The bacterial chemotaxis protein CheW poses a mixed chemical problem at this site. An exposed strand edge offers backbone hydrogen bonds, while the surface beside it interleaves hydrophobic side chains with charged ones. A binder has to cover the former without stranding the latter. All structures and outcomes here are computed, and none has been confirmed by experiment.

Target sequence: MEAVLEEKRTKSHEGKYLTFVLGTEEYGIEILKVREIIGMMDITTVPQTPDYMKGVINLRGKVIPVIDLRLKFAMDELKHTQETCTIVVEVNSSLIGIIVDTVSEVVDIGSEAVEDTPAFGQGIDTDFIIGLGKVQEKIIILLDIEKVMSTEELEIAEKMAEN

Starting binder: PFYFRLIPGEYPDAAYELVKVLRQLMRAGVDDPEAFDEALRENVSEENAETVRRVYEETVRELRQ

Here is the predicted structure of the unmutated complex.
Amino acid sequence: MEAVLEEKRTKSHEGKYLTFVLGTEEYGIEILKVREIIGMMDITTVPQTPDYMKGVINLRGKVIPVIDLRLKFAMDELKHTQETCTIVVEVNSSLIGIIVDTVSEVVDIGSEAVEDTPAFGQGIDTDFIIGLGKVQEKIIILLDIEKVMSTEELEIAEKMAEN
Amino acid sequence: PFYFRLIPGEYPDAAYELVKVLRQLMRAGVDDPEAFDEALRENVSEENAETVRRVYEETVRELRQ
């Protein structure tokens, strides 16, 4: 069997991505970071957290913090629909739920199809953007899910899940 | 709520079709065996159908526990 599955391919940005929609744009995250995709569950709010940290859900007895990615990116909050879902990702051995408008597909993105990010309006922090994936006639904003949440935010999320 | 578990190391090539099945179930607003069978027929190749059904059935079983 493949003796070592290293993450060297992530440095070349090629690989399989789960794509999803926020507003009018399509985003992608590395599918190897995704554990589950679930429908919206009841969220228990946790006081004194940022608005985009919506609270926690109980997934089979495990308490998982959930963030609203639209609010994290300073977009307008939208009313949930039957397509609204939570993508459960693993970041630094922690499970975090990411609320998105809908999931779209899984795509293979080769290294030649990834372009470096242009400046998205000067002054915008884009460290969490891997690049722009071109798939057929679409542009997909590729996110490094490990960088979307700061170390401080991950610590807050871990404390939310301890209860 | 509907629920799909993705285990890329175990089901790497089925992920494309699992997400299509999921999208169809979400759009229909139902998650029952008949809706799943329809989504399976419409989105999943014959060679992957058993794998996709197994993942779905494991998912449903886990939700009931």

This 65-residue minibinder lays a strand along the target's edge and its first helix across the neighboring surface. Each round makes one or more swaps in the incumbent, the best design so far.

## Round 1: Position 5

The first swap is arginine 5 to tyrosine. Arg5 forms a salt bridge with the target's Glu36 but sits near the like charge of its Arg60. Predicted binding stays put, and the incumbent stands.

Tyr5 rests on the target's Ile38, while binder Phe2 loses its backbone hydrogen bond to target Gly39 and binder Tyr3 lets go of Glu36. Gains and losses may cancel.

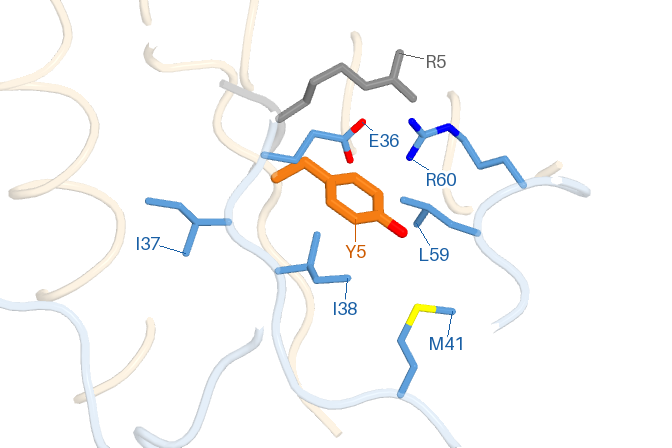
Arginine 5 to tyrosine near target Glu36, Ile38 and Arg60, with the old binder overlaid on the new pose, the old side chain gray, the new one orange and target residues blue. In every panel, a dashed line is a polar contact in that particular model; only those that persist from model to model count as bonds in the text.

## Round 2: Positions 19 and 23

This round changes valine 19 to methionine and arginine 23 to tyrosine. Val19 nestles against the target's Leu18, Glu105 and Val106, and Arg23 hydrogen bonds to the backbone of its Val103 and Ser104. Following these swaps, predicted binding is greatly reduced, and both are dropped.

No reliable pose emerges. Methionine may crowd a snug site, or tyrosine may fail to replace arginine's hydrogen bonds.

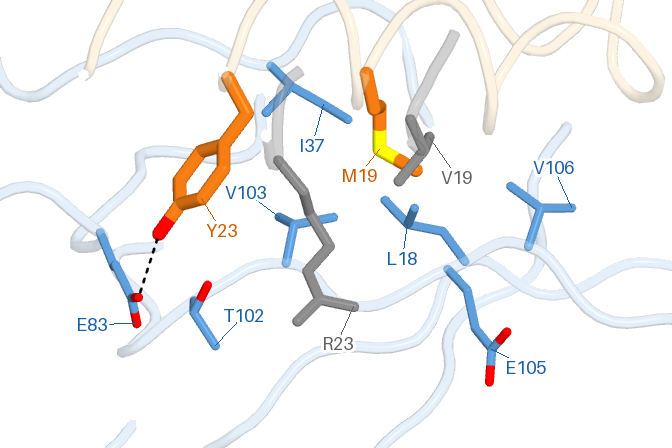
Valine 19 to methionine and arginine 23 to tyrosine, with target Leu18, Val103, Glu105 and Val106.

## Round 3: Positions 5 and 6

Next come arginine 5 to isoleucine and leucine 6 to methionine. Arg5 pairs with target Glu36, while Leu6 makes a backbone hydrogen bond with target Arg35 and leans on Ile37. Where these swaps are made, modelled affinity is preserved, and the incumbent remains.

Ile5 bonds backbone to backbone with Ile37, Met6 only grazes Arg35, and binder Tyr3 loses target Glu36 and Leu59. The salt bridge again appears dispensable.

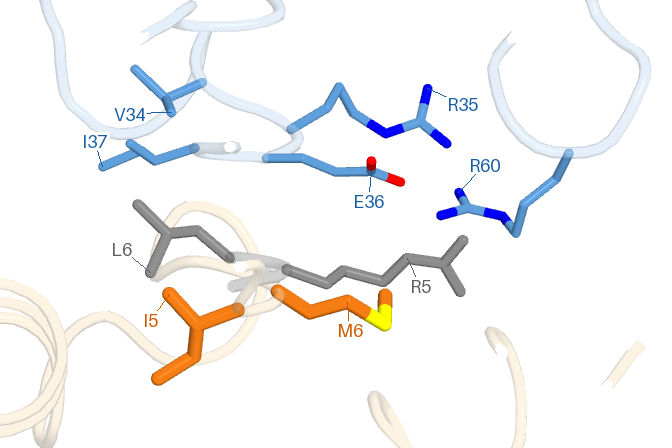
Arginine 5 to isoleucine and leucine 6 to methionine, beside target Arg35, Glu36 and Ile37.

## Round 4: Positions 4 and 15

The swaps are phenylalanine 4 to leucine and alanine 15 to valine. Phe4 makes a backbone hydrogen bond with target Ile37, and Ala15 scarcely reaches target Ile31 and Val106. The variant is predicted to be a stronger binder and becomes the incumbent.

Leu4 keeps the backbone bond, and Val15 now presses on both hydrophobic residues, although binder Tyr3 loses its hydrogen bonds to target Glu36 and Arg60. Filling a gap with valine is a plausible explanation, but neither swap is tested alone.

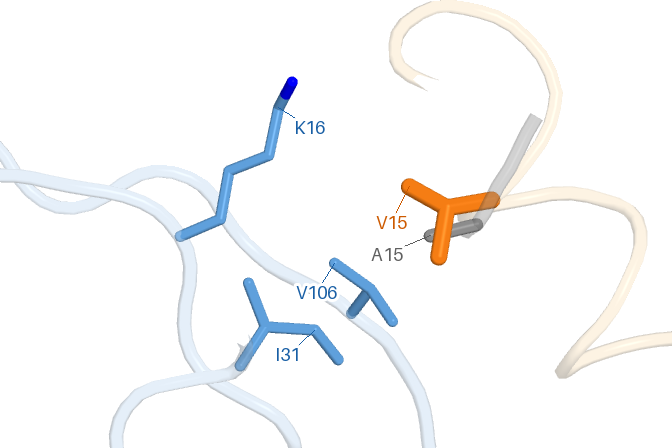
Alanine 15 to valine, with target Lys16, Ile31 and Val106.

## Round 5: Positions 8 and 12

Two loop residues change, proline 8 to methionine and proline 12 to tyrosine. Pro8 touches target Leu32, and the backbone of Pro12 accepts a hydrogen bond from target Lys16. Predicted binding goes down, so the prolines stay.

Met8 still meets Leu32, and Tyr12 spreads over the target's Lys16, Ile31 and Leu32 without that hydrogen bond. Contacts also shift at binder Met26 and Arg27. Proline restricts the backbone, so the looser loop may cost more than the added packing repays.

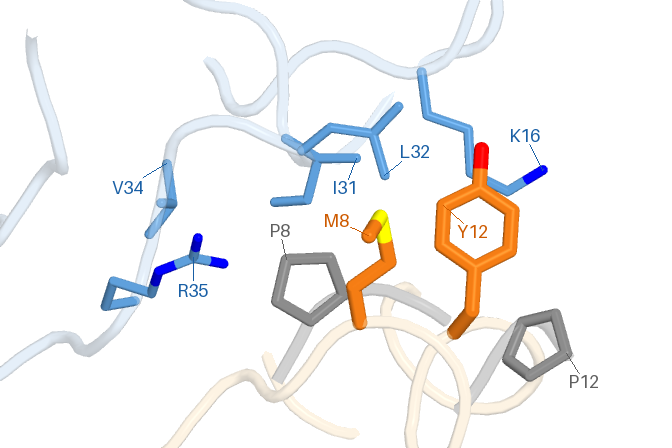
Proline 8 to methionine and proline 12 to tyrosine, near target Lys16, Ile31 and Leu32.

## Round 6: Positions 50 and 59

In the binder's third helix, the swaps are glutamate 50 to alanine and threonine 59 to serine. Neither old residue has a lasting contact with the target. Predicted binding is enhanced, and both swaps are carried forward.

The new residues also stay clear of the target, but binder Tyr3 regains its packing on target Glu36 and its hydrogen bond to Arg60. Any effect is probably indirect, perhaps through the binder's fold.

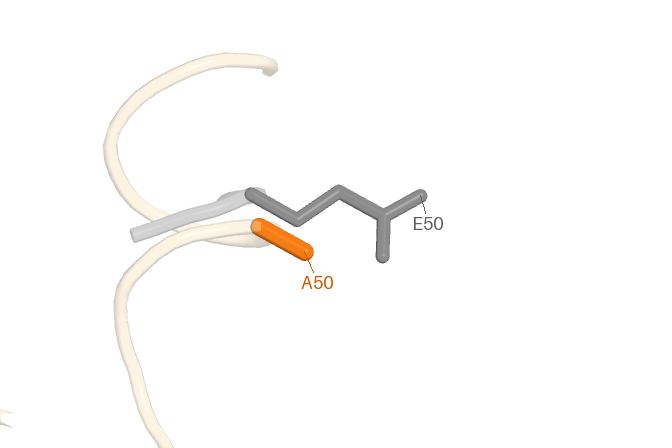
Glutamate 50 to alanine, with no target residue near enough to draw.

## Round 7: Position 40

The swap is leucine 40 to valine, in the second helix, where Leu40 makes no consistent target contact. Modelled affinity climbs, and this variant takes over as incumbent.

Val40 likewise stays off the interface, and binder Pro8 loses a contact with target Arg35. The contacts do not explain the gain.

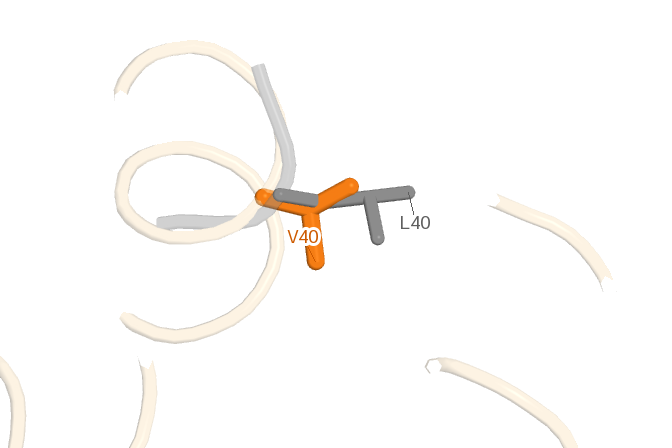
Leucine 40 to valine, with no target residue within drawing range.

## Round 8: Positions 22 and 23

This round makes leucine 22 to glutamine and arginine 23 to glycine. Leu22 lies against target Ile37, and Arg23 hydrogen bonds to the backbone of target Ser104. The variant is predicted to be a much weaker binder and is set aside.

Gln22 finds no stable partner, and Gly23 merely brushes target Val103. Binder Pro12 and Tyr16 also lose their hydrogen bonds, and Val15 leaves target Val106. Removing a hydrophobic contact and a polar anchor together probably unseats the helix, which glycine may also destabilize.

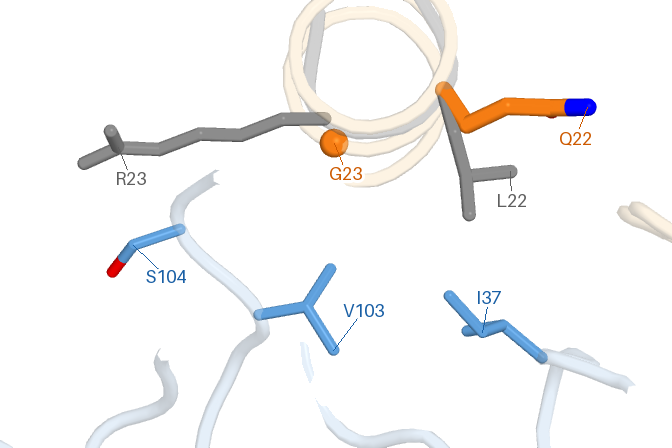
Leucine 22 to glutamine and arginine 23 to glycine, with target Ile37, Val103 and Ser104.

## Round 9: Positions 16 and 19

The swaps are tyrosine 16 to phenylalanine and valine 19 to alanine. Tyr16 covers the target's Lys16 and Val106 and hydrogen bonds to its Asp108, while Val19 sits on target Leu18, Glu105 and Val106. Predicted binding goes down sharply, and the incumbent holds.

The binder cannot be placed with confidence. Phenylalanine lacks the hydroxyl that suits Asp108, and alanine may leave a cavity, so either could be responsible.

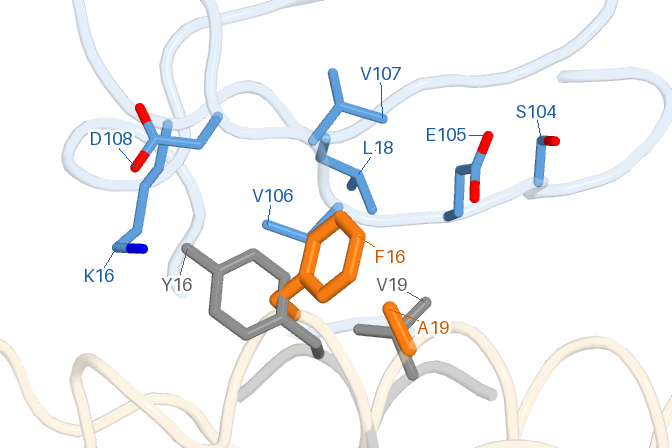
Tyrosine 16 to phenylalanine and valine 19 to alanine, with target Lys16, Leu18, Val106 and Asp108.

## Round 10: Positions 19 and 22

Here the swaps are valine 19 to arginine and leucine 22 to valine. Val19 contacts the patch around target Leu18 and Val106, and Leu22 contacts target Ile37. Predicted binding is severely reduced, and neither is kept.

The pose is uncertain. Although target Glu105 is nearby, arginine would bring a long, charged chain onto a largely hydrophobic patch, and Val22 may fall short of Ile37.

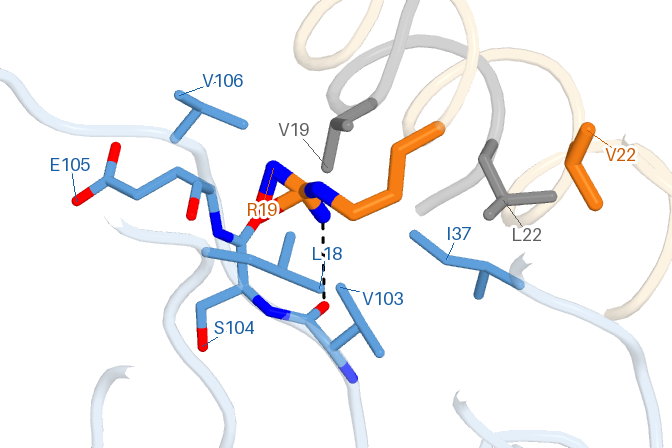
Valine 19 to arginine and leucine 22 to valine, with target Leu18, Ile37, Glu105 and Val106.

## Round 11: Position 3

The swap is tyrosine 3 to asparagine. Tyr3 lies across the target's Glu36 and Ile38 and hydrogen bonds to its Glu36 and Arg60. Modelled affinity slips, so tyrosine remains.

Asn3 retains only the contact with Ile38, while binder Leu6 picks up target Ile31. Asparagine is polar but probably too short to reach the charged pair, and it offers less surface than a ring.

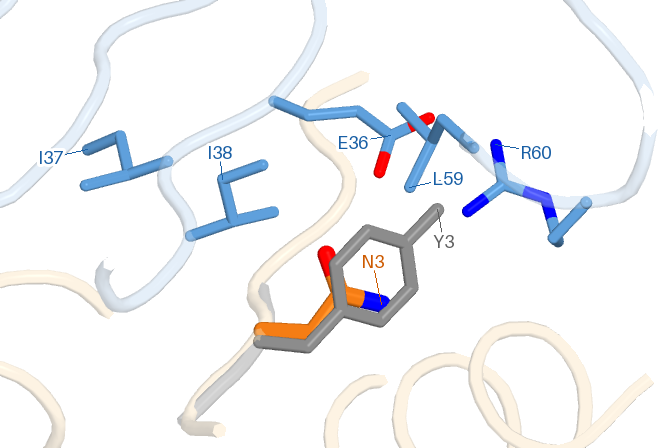
Tyrosine 3 to asparagine, facing target Glu36, Ile38 and Arg60.

## Round 12: Positions 3 and 15

This round pairs tyrosine 3 to glutamate with valine 15 to tryptophan. Tyr3 links target Glu36 and Arg60, and Val15 touches target Val106. The variant is expected to be a far weaker binder and is discarded.

No dependable pose is found. Glutamate could pair with Arg60 but might be repelled by Glu36, and tryptophan may overfill the space that holds valine.

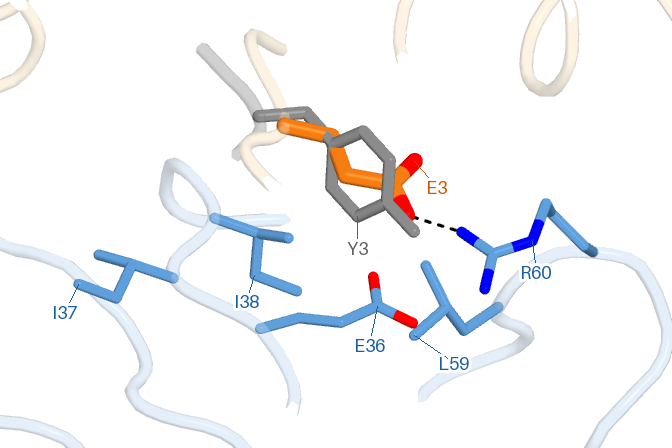
Tyrosine 3 to glutamate, near target Glu36, Ile38 and Arg60.

## Round 13: Position 4

The swap is leucine 4 to alanine. Leu4 engages target Ile37 through a backbone hydrogen bond. Predicted binding goes down, and leucine stays.

Ala4 keeps that bond, and binder Leu6 gains target Val34, but Arg5 loses its salt bridge and Pro12 its bond to target Lys16. Phenylalanine, leucine and alanine all make the same backbone contact, so the side chain probably matters by supporting the strand within the binder.

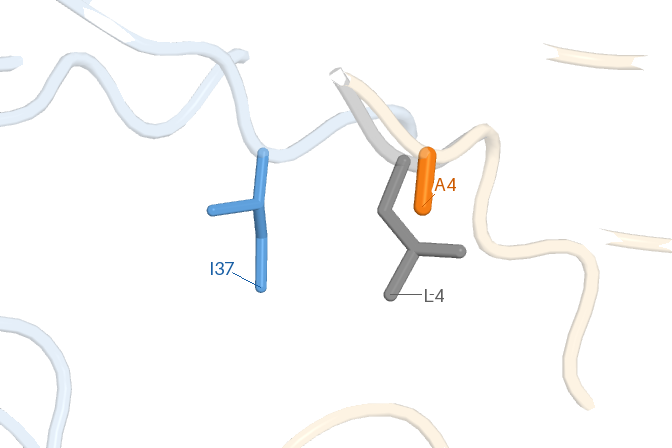
Leucine 4 to alanine, beside target Ile37.

## Round 14: Positions 22 and 29

The swaps are leucine 22 to phenylalanine and glycine 29 to glutamine. Leu22 rests on target Ile37, and Gly29 lies just within reach of target Gln82. Predicted binding is essentially unaltered, and the incumbent is retained.

Phe22 extends over the target's Ile37, Ile38 and Cys85, and Gln29 hydrogen bonds to the backbone of Gln82. There seems to be room for a larger hydrophobic residue, yet added contacts need not improve a design.

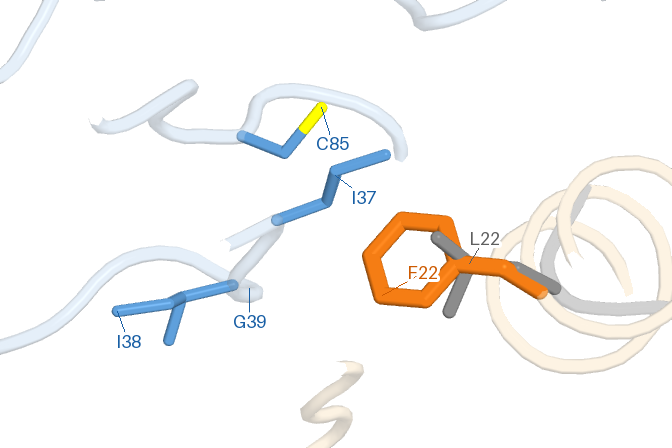
Leucine 22 to phenylalanine, with target Ile37, Ile38, Gly39 and Cys85.

## Round 15: Positions 6 and 27

This round makes leucine 6 to glutamate and arginine 27 to tyrosine. Leu6 pairs its backbone with target Arg35, while Arg27 forms a salt bridge with target Glu83 and a backbone hydrogen bond to Gln82. Modelled affinity falls steeply, and both swaps are abandoned.

The binder's placement is doubtful. Glutamate may bring an unwelcome charge near target Val34 and Ile37, and tyrosine cannot sustain the salt bridge.

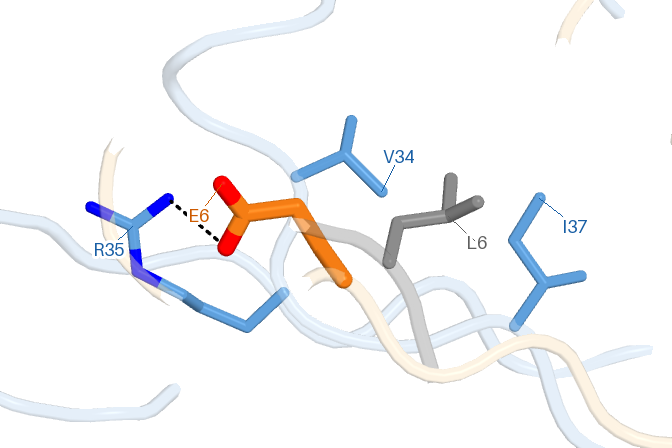
Leucine 6 to glutamate, near target Val34, Arg35 and Ile37.

## Round 16: Positions 6 and 62

The swaps are leucine 6 to phenylalanine and glutamate 62 to aspartate. Leu6 holds its backbone bond with target Arg35, and Glu62 hardly meets target Arg60. The variant is predicted to be a weaker binder, and the incumbent stands.

Phe6 lies on target Ile37 without the backbone bond, while Asp62 remains marginal. Met6 also gave up that bond without a net penalty, so the ring's bulk or the aspartate may be responsible.

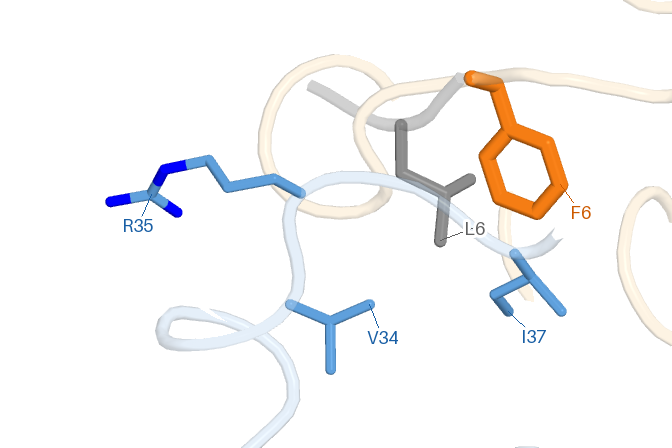
Leucine 6 to phenylalanine, with target Val34, Arg35 and Ile37.

## The resulting design

The best design is the incumbent from round 7, which carries Leu4, Val15, Val40, Ala50 and Ser59. It is predicted to bind far better than the starting design, with a confidently modelled interface.

Final binder: PFYLRLIPGEYPDAVYELVKVLRQLMRAGVDDPEAFDEAVRENVSEENAATVRRVYEESVRELRQ

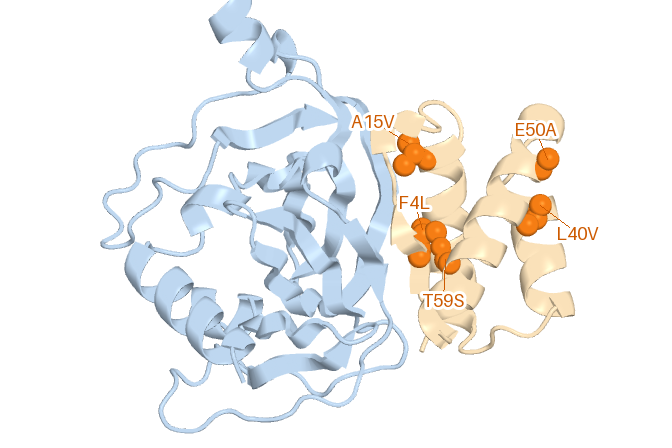
The whole final complex, with the target pale blue, the binder pale orange and side chains that differ from the start as orange spheres.

## What this target wants

The predictions favor a strand whose positions 2, 4 and 6 pair with the backbone of target Gly39, Ile37 and Arg35. Tyrosine at 3 reaches target Glu36 and Arg60, leucine suits 4 and 6, and position 5 appears tolerant. Shortening 3 to asparagine or 4 to alanine each lowers predicted binding.

On the helix, the predictions favor compact valines at 15 and 19 against target Val106, and leucine or phenylalanine at 22 against Ile37. Around these, binder Tyr16, Arg23 and Arg27 supply polar links to target Asp108, Ser104 and Glu83. The evidence here comes from paired swaps, so individual roles remain inferences.

The same caution applies to what the predictions disfavor: replacing the loop prolines, resizing position 19, placing great bulk at 15, putting polar or charged groups at 6, 19 or 22, and removing the helix's polar anchors. Positions away from the interface also deserve attention, since modest swaps there can raise predicted binding.